# A minibinder at the sheet edge of an acylphosphatase

A lysine with two acidic neighbours marks this site on an acylphosphatase from Bacteroidota. Beside it lie a small hydrophobic patch and an edge strand with backbone groups free for hydrogen bonding.

Target sequence: MPVKSIFLVIAGRVQGVGYRYFAQHKAVELNLSGWVKNTPDGKVEIEATGEPENLNVFVGWMKIGPARAIIKTFAVSEITPTRTFTNFTIR

Starting binder, 86 residues: MTKKDEELLREFGKDPEAFFFIFKGDSKDKEKAKATLYIYDKNGKLKGAIKIKNVVKFIKKVKRDFSGLSKDFLEFLKEIEKILER

Predicted complex (target, then binder):
Amino acid sequence: MPVKSIFLVIAGRVQGVGYRYFAQHKAVELNLSGWVKNTPDGKVEIEATGEPENLNVFVGWMKIGPARAIIKTFAVSEITPTRTFTNFTIR
Amino acid sequence: MTKKDEELLREFGKDPEAFFFIFKGDSKDKEKAKATLYIYDKNGKLKGAIKIKNVVKFIKKVKRDFSGLSKDFLEFLKEIEKILER
């Protein structure tokens, strides 16, 4: 089954609310590799690689976020991966 | 862009809303990039969806033809442009 890579940018009240830990936990549950980080301008960015079905579930969770998050904008795109990742890290 | 799409943007582009922009396929070819923009109210109810056949043209048209768009929505359009350049 071919893997797929995606890139997400999320803005709103998304830093300091546990978003990165939420993303990492869901990625591990869904056997995804990649990373999540806070940006200097207050957004969250994610690169994730895995099976398309699991990526779709992951995107669904990222649209919700942790309880304290308020998501104002959400963008997702398919990408060519920047490198091979073996785990899912918080940057 | 349909007349209904324009009405959606005029009504919800000025007020705080949630915007979800889902690229269709790989966004590396920015001249052909397609997407769907989903617009939600603050209760999480879907107000509408705009199918975008050309993301670059959509952004140009919105910046040209719409006034009073919220700061959040304008910043969102800048973020979409950044994704196209990755």

All structures and outcomes here are computed predictions, plausible but untested by experiment.

The binder's first strand pairs with the target edge from Lys72 to Val76, while its third helix lies across target Phe7, Val9 and the lysine, Lys43, flanked by Asp41 and Glu45. Each variant mutates the current lead, the best binder so far, and is compared with it.

## The paired strand

The first variant combines p.Phe21Tyr and p.Phe23Ala. Binder Phe21 makes backbone hydrogen bonds with target Phe74 and Val76 and rests on Ala75, while binder Phe23 meets target Val76 and Ser77. One would expect this variant to bind more weakly than the starting design. It cannot be placed reliably on the target, so lost hydrophobic surface is only a possible cause.

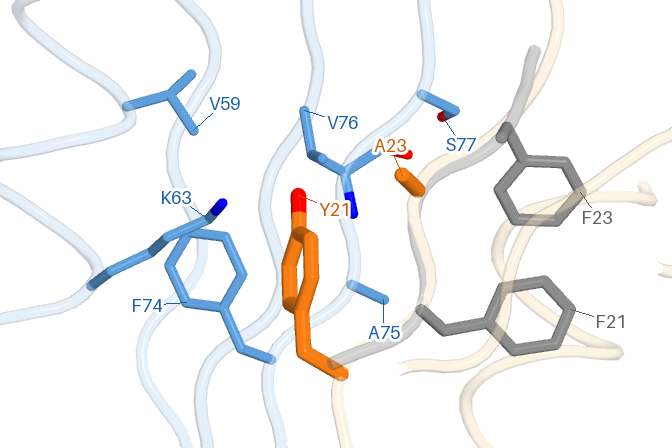
Mutations p.Phe21Tyr and p.Phe23Ala are laid onto the earlier pose near target Phe74 to Ser77, with old side chains gray, new ones orange and target residues blue. These views use one predicted model apiece and draw its polar contacts as dashes; the text goes by what most predictions agree on, which may be fewer bonds.

Mutations p.Ala18Ile and p.Phe20Arg replace an alanine touching target Lys72 and a ring lying against target Lys63 and Phe74. For this binder, the pair is predicted to hinder binding. The variant's placement is uncertain, though an arginine near target Lys63 might be repelled.

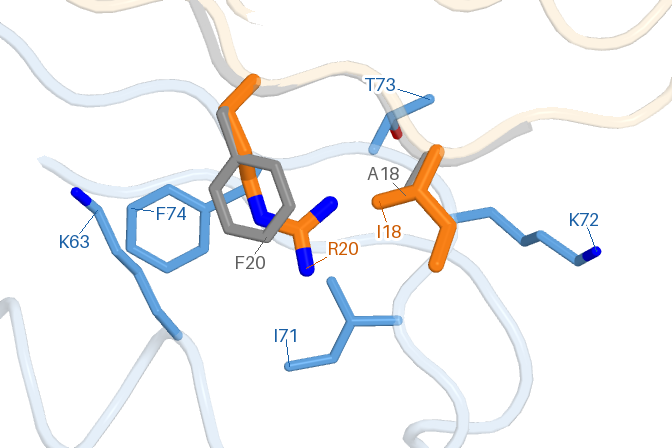
Mutations p.Ala18Ile and p.Phe20Arg are superimposed on the earlier pose beside target Lys63, Lys72 and Phe74.

## The helix over the sheet

Mutations p.Phe76Trp and p.Glu79Trp alter the helix. Binder Phe76 rests on target Thr73, and binder Glu79 touches target Val9 and forms a salt bridge with Lys43. Relative to the current lead, the pair weakens the modelled association. No dependable arrangement emerges, and two indole rings may simply be too bulky.

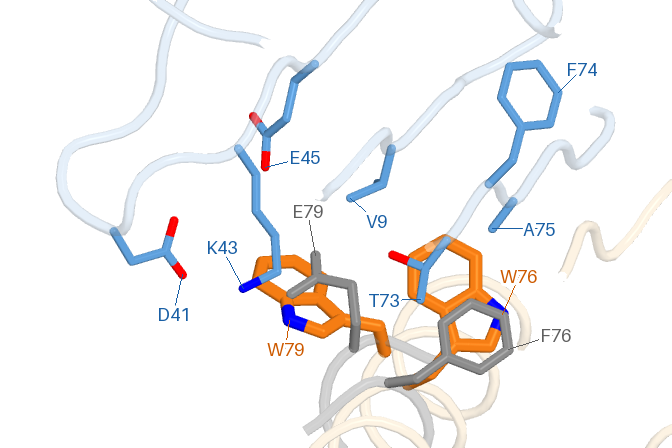
Mutations p.Phe76Trp and p.Glu79Trp appear with target Val9, Lys43 and Thr73.

Mutation p.Glu79Asp shortens that same glutamate, which bridges to target Lys43 but also approaches the negative charges of target Asp41 and Glu45. With it in place, predicted binding rises sharply, and this variant becomes the current lead. The aspartate keeps the salt bridge and the contact with target Val9 while staying clear of both acids, which probably relieves repulsion.

The modelled strand pairing also shifts by one residue. Binder Phe20 now bonds to the backbone of target Lys72 and rests on Thr73, and binder Phe19 reaches target Ile71.

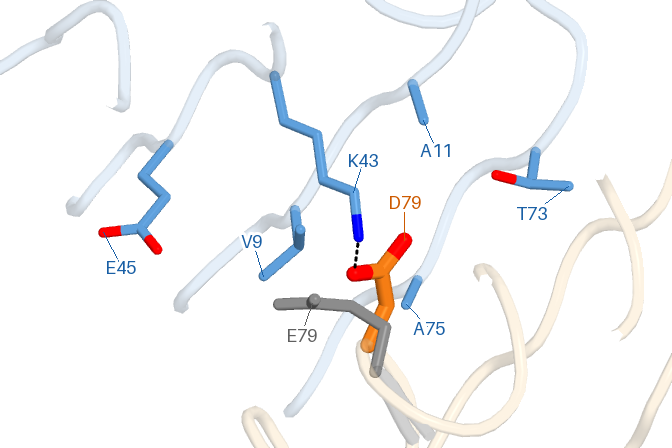
Mutation p.Glu79Asp is shown among target Val9, Lys43 and Glu45.

## Strand, loop and helix

Mutation p.Ser27Thr changes a loop residue with no lasting target contact. The binder is expected to end up binding worse. Threonine only grazes target Ser77 and Glu78, while binder Phe19 resumes its original backbone pairing. How an added methyl group would cause this slip is unclear.

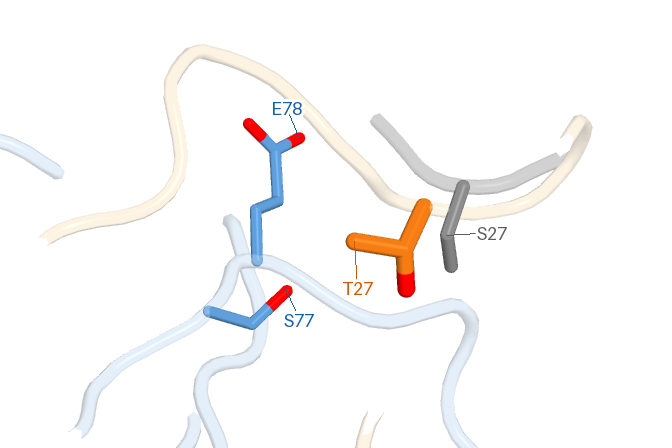
Mutation p.Ser27Thr is drawn beside target Ser77 and Glu78.

The next variant carries p.Lys24Glu and p.Lys82Arg. Binder Lys24 pairs with the backbone of target Val76 and Glu78 and hydrogen-bonds to Ser77. Binder Lys82 lies on target Phe7 and Val9 and bridges to Glu45. Under these mutations, computed binding is worse. The glutamate disengages, perhaps repelled by target Glu78, and the strand slips again. The arginine keeps its bridge but loses the packing and nears positively charged target Lys43. Either mutation could be responsible.

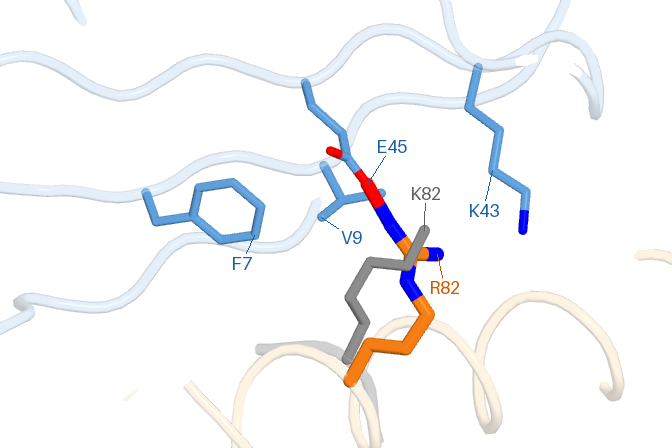
Mutation p.Lys82Arg appears with target Phe7, Val9, Lys43 and Glu45.

Mutations p.Ile22Val and p.Phe76Leu trim side chains resting on target Ala75 and Thr73, respectively. One would expect this variant to bind less tightly than the current lead. Both residues keep their partners, although binder Phe19 leaves target Ile71. The smaller groups may fill the interface less completely.

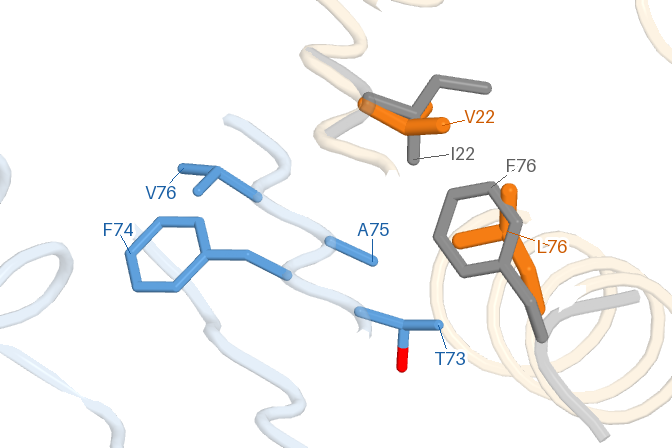
Mutations p.Ile22Val and p.Phe76Leu are shown along target Thr73 to Val76.

Mutations p.Phe19Ser and p.Lys24Ile replace the ring touching target Ile71 and Lys72 and the lysine running alongside target Val76 to Glu78. For this binder, the pair is predicted to help binding, and both join p.Glu79Asp in the current lead. Serine still touches target Lys72, and isoleucine keeps the backbone bond to target Val76 and lies against Ser77. Binder Phe21 and Phe23 gain contact with target Ile71 and Lys63, respectively. A β-branched isoleucine may steady the strand, but the two contributions cannot be separated here.

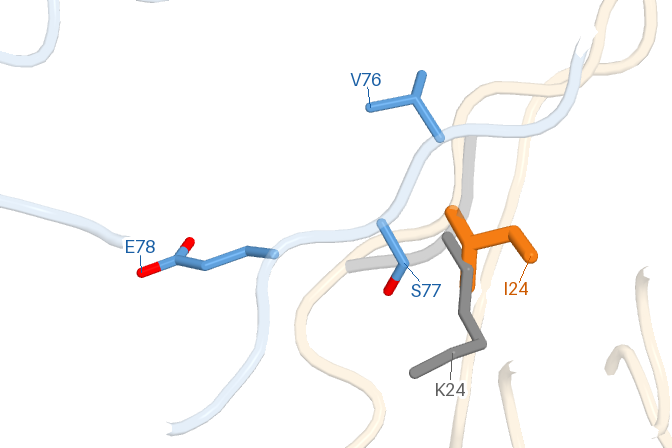
Mutation p.Lys24Ile is drawn with target Val76, Ser77 and Glu78.

Mutation p.Ser19Tyr puts a ring back where serine touches target Lys72. The binder is expected to end up binding about as well as before, and serine stays. Tyrosine adds contact with target Ile71 to no evident benefit, suggesting a tolerant position.

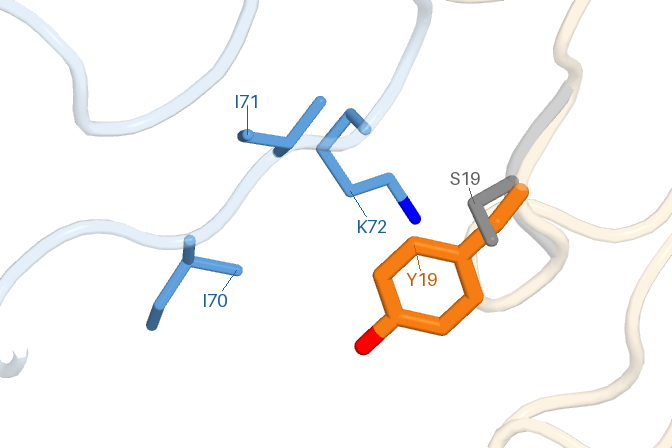
Mutation p.Ser19Tyr appears beside target Ile70, Ile71 and Lys72.

## The helix's charged face and tail

Mutations p.Asp79Glu and p.Arg86Phe change the aspartate paired with target Lys43 and the terminal arginine, which lies on target Phe7 and bridges to Glu47. With both in place, predicted binding falls. The glutamate again approaches target Asp41 and Glu45, while the phenylalanine touches target Phe7 and Ile79 but cannot form a salt bridge. Both electrostatic changes plausibly contribute.

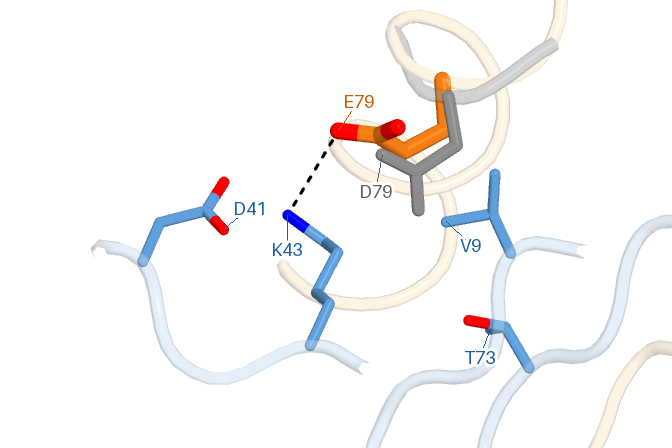
Mutation p.Asp79Glu is shown with target Val9, Asp41 and Lys43.

Mutations p.Ala18Asp and p.Arg86Lys alter an alanine that just brushes target Lys72 and the same terminal arginine. Under this pair, computed binding is far worse. The aspartate's backbone bonds to target Lys72, and the lysine stays on target Phe7 but loses Glu47. Its shorter reach may matter, though these contacts hardly explain so large a drop.

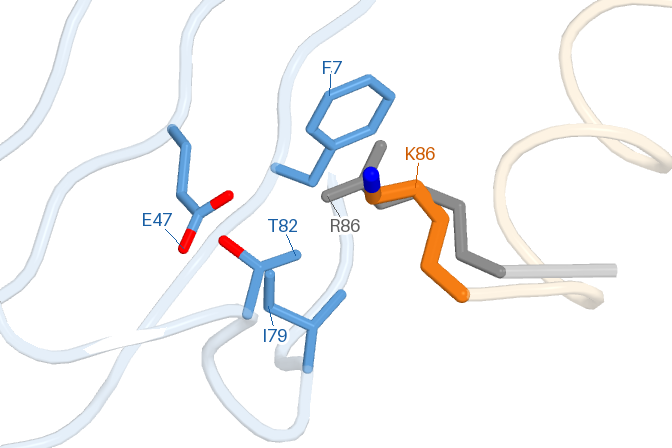
Mutation p.Arg86Lys is drawn near target Phe7, Glu47 and Ile79.

## Around the target's edge strand

Mutations p.Phe20Trp and p.Asp72Gln replace the ring on target Thr73 and an aspartate bridging to target Lys72. One would expect this variant to bind about as tightly as the current lead, which is retained. Tryptophan preserves the backbone bonds and packing. Glutamine settles against target Lys72 and Thr73, possibly offsetting the lost charge pair.

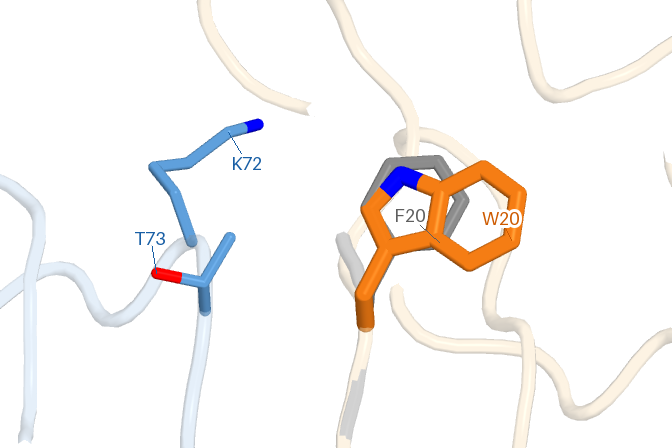
Mutation p.Phe20Trp appears with target Lys72 and Thr73.

Mutations p.Phe20Tyr and p.Asp79Ala change that ring and the aspartate touching target Val9 and Lys43. For this binder, the combination is predicted to hinder binding. Tyrosine keeps its backbone bonds but leaves target Thr73, and alanine retains only target Val9. The missing salt bridge is a likely cause, though it is not tested alone.

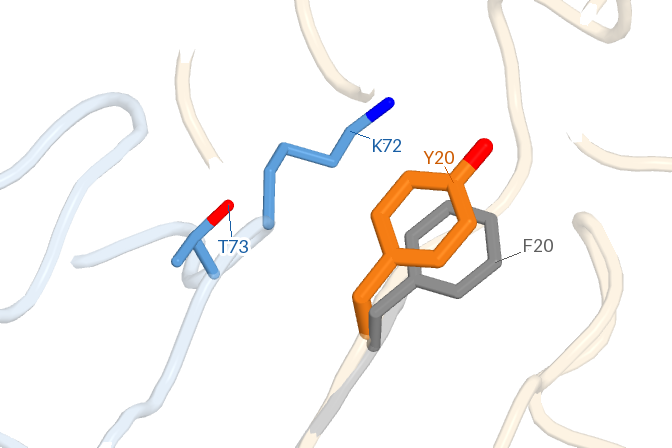
Mutation p.Phe20Tyr is shown beside target Lys72 and Thr73.

Another variant pairs p.Phe20Tyr, at the ring on target Thr73, with p.Ser27Thr in the unengaged loop. Relative to the current lead, the modelled association is essentially unaltered, and neither mutation is kept. Tyrosine here stays on target Thr73, and threonine bonds to the backbone of target Glu78. This points toward p.Asp79Ala as the preceding variant's liability, unless the new loop bonds mask a cost of tyrosine.

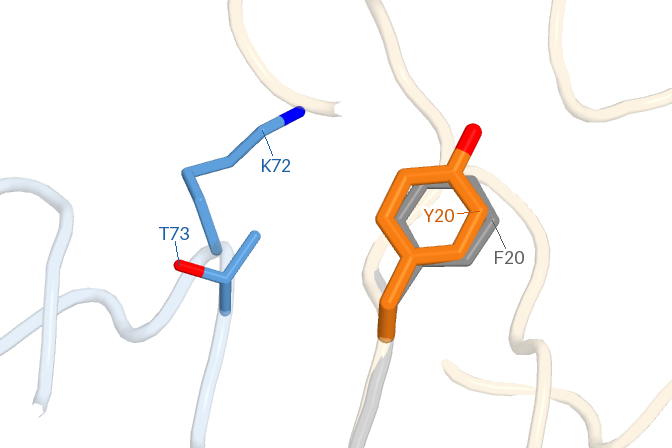
Mutation p.Phe20Tyr is drawn in this variant with target Lys72 and Thr73.

Mutation p.Ile24Pro replaces the residue that bonds to the backbone of target Val76 and rests on Ser77. With it in place, predicted binding falls steeply. Proline touches both residues, but the hydrogen bond is gone. Its nitrogen has no hydrogen to donate, which probably frays this end of the paired strands.

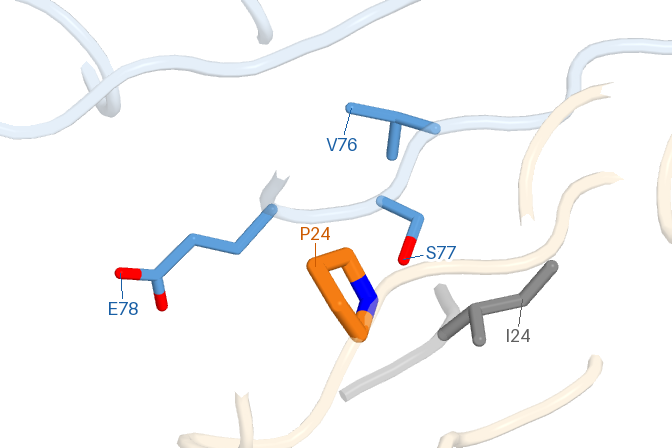
Mutation p.Ile24Pro appears alongside target Val76, Ser77 and Glu78.

## Salt bridges at the rim

Mutation p.Asp72Leu removes the charge paired with target Lys72. The binder is expected to end up binding much as before, so aspartate stays. Like glutamine, leucine lies against target Lys72 and Thr73, suggesting that packing can replace this bridge.

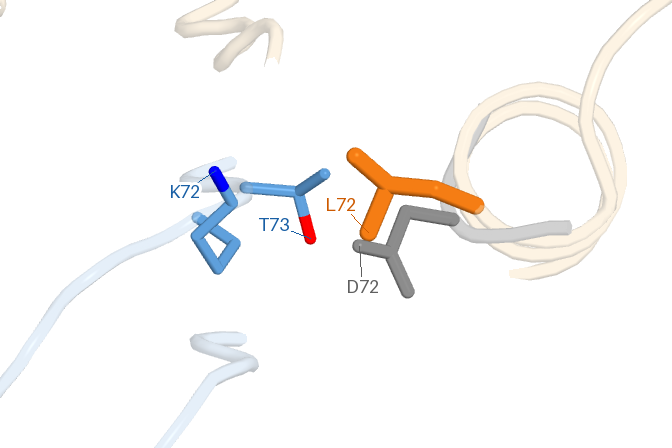
Mutation p.Asp72Leu is shown with target Lys72 and Thr73.

Mutation p.Arg86Glu reverses the charge of the residue touching target Phe7 and Glu47. Under it, computed binding is worse. The glutamate finds no stable partner, probably because target Glu47 repels it, and binder Ile83 loses target Ala75.

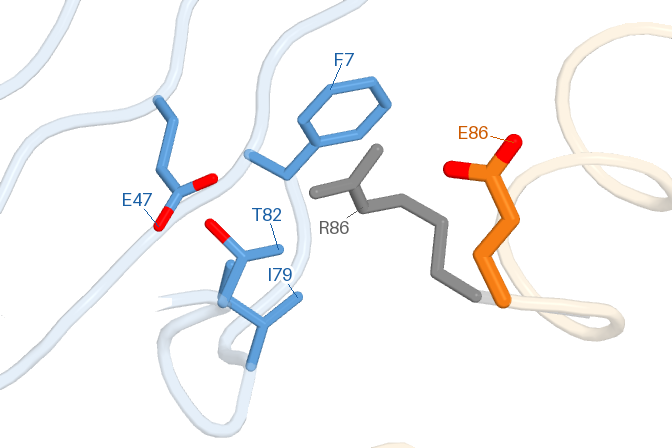
Mutation p.Arg86Glu is drawn near target Phe7, Glu47 and Ile79.

## The whole interface

The best design carries p.Phe19Ser, p.Lys24Ile and p.Glu79Asp. It is predicted to bind far better than the start, with a confidently modelled interface.

Final sequence: MTKKDEELLREFGKDPEASFFIFIGDSKDKEKAKATLYIYDKNGKLKGAIKIKNVVKFIKKVKRDFSGLSKDFLEFLKDIEKILER

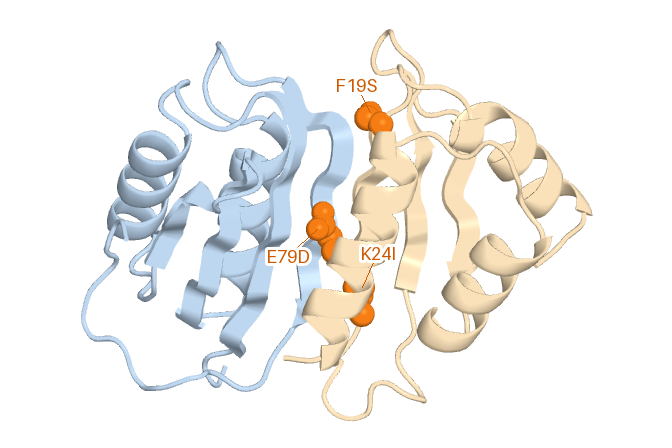
The final complex shows the target in pale blue and the binder in pale orange, with the side chains from p.Phe19Ser, p.Lys24Ile and p.Glu79Asp as orange spheres.

The predictions favor a binder strand whose positions 20, 22 and 24 pair with the backbone of target Lys72, Phe74 and Val76. The preferred strand has an aromatic ring at 20, isoleucines at 22 and 24, and phenylalanines at 21 and 23 against target Lys63 and its hydrophobic neighbours.

Along the helix and tail, they favor a short acid at binder position 79 for target Lys43, lysine at 82 for target Glu45, and arginine at 86 for target Phe7 and Glu47, with binder Phe76 and Ile83 supplying packing. Support for binder positions 21, 22, 23, 76 and 82 comes only from paired mutations, and for 83 only from contacts. Binder positions 19 and 72 appear permissive. The clearest things to avoid in the binder are proline at 24, an acid at 86, and the longer glutamate at 79, which brings its charge close to the acids flanking target Lys43.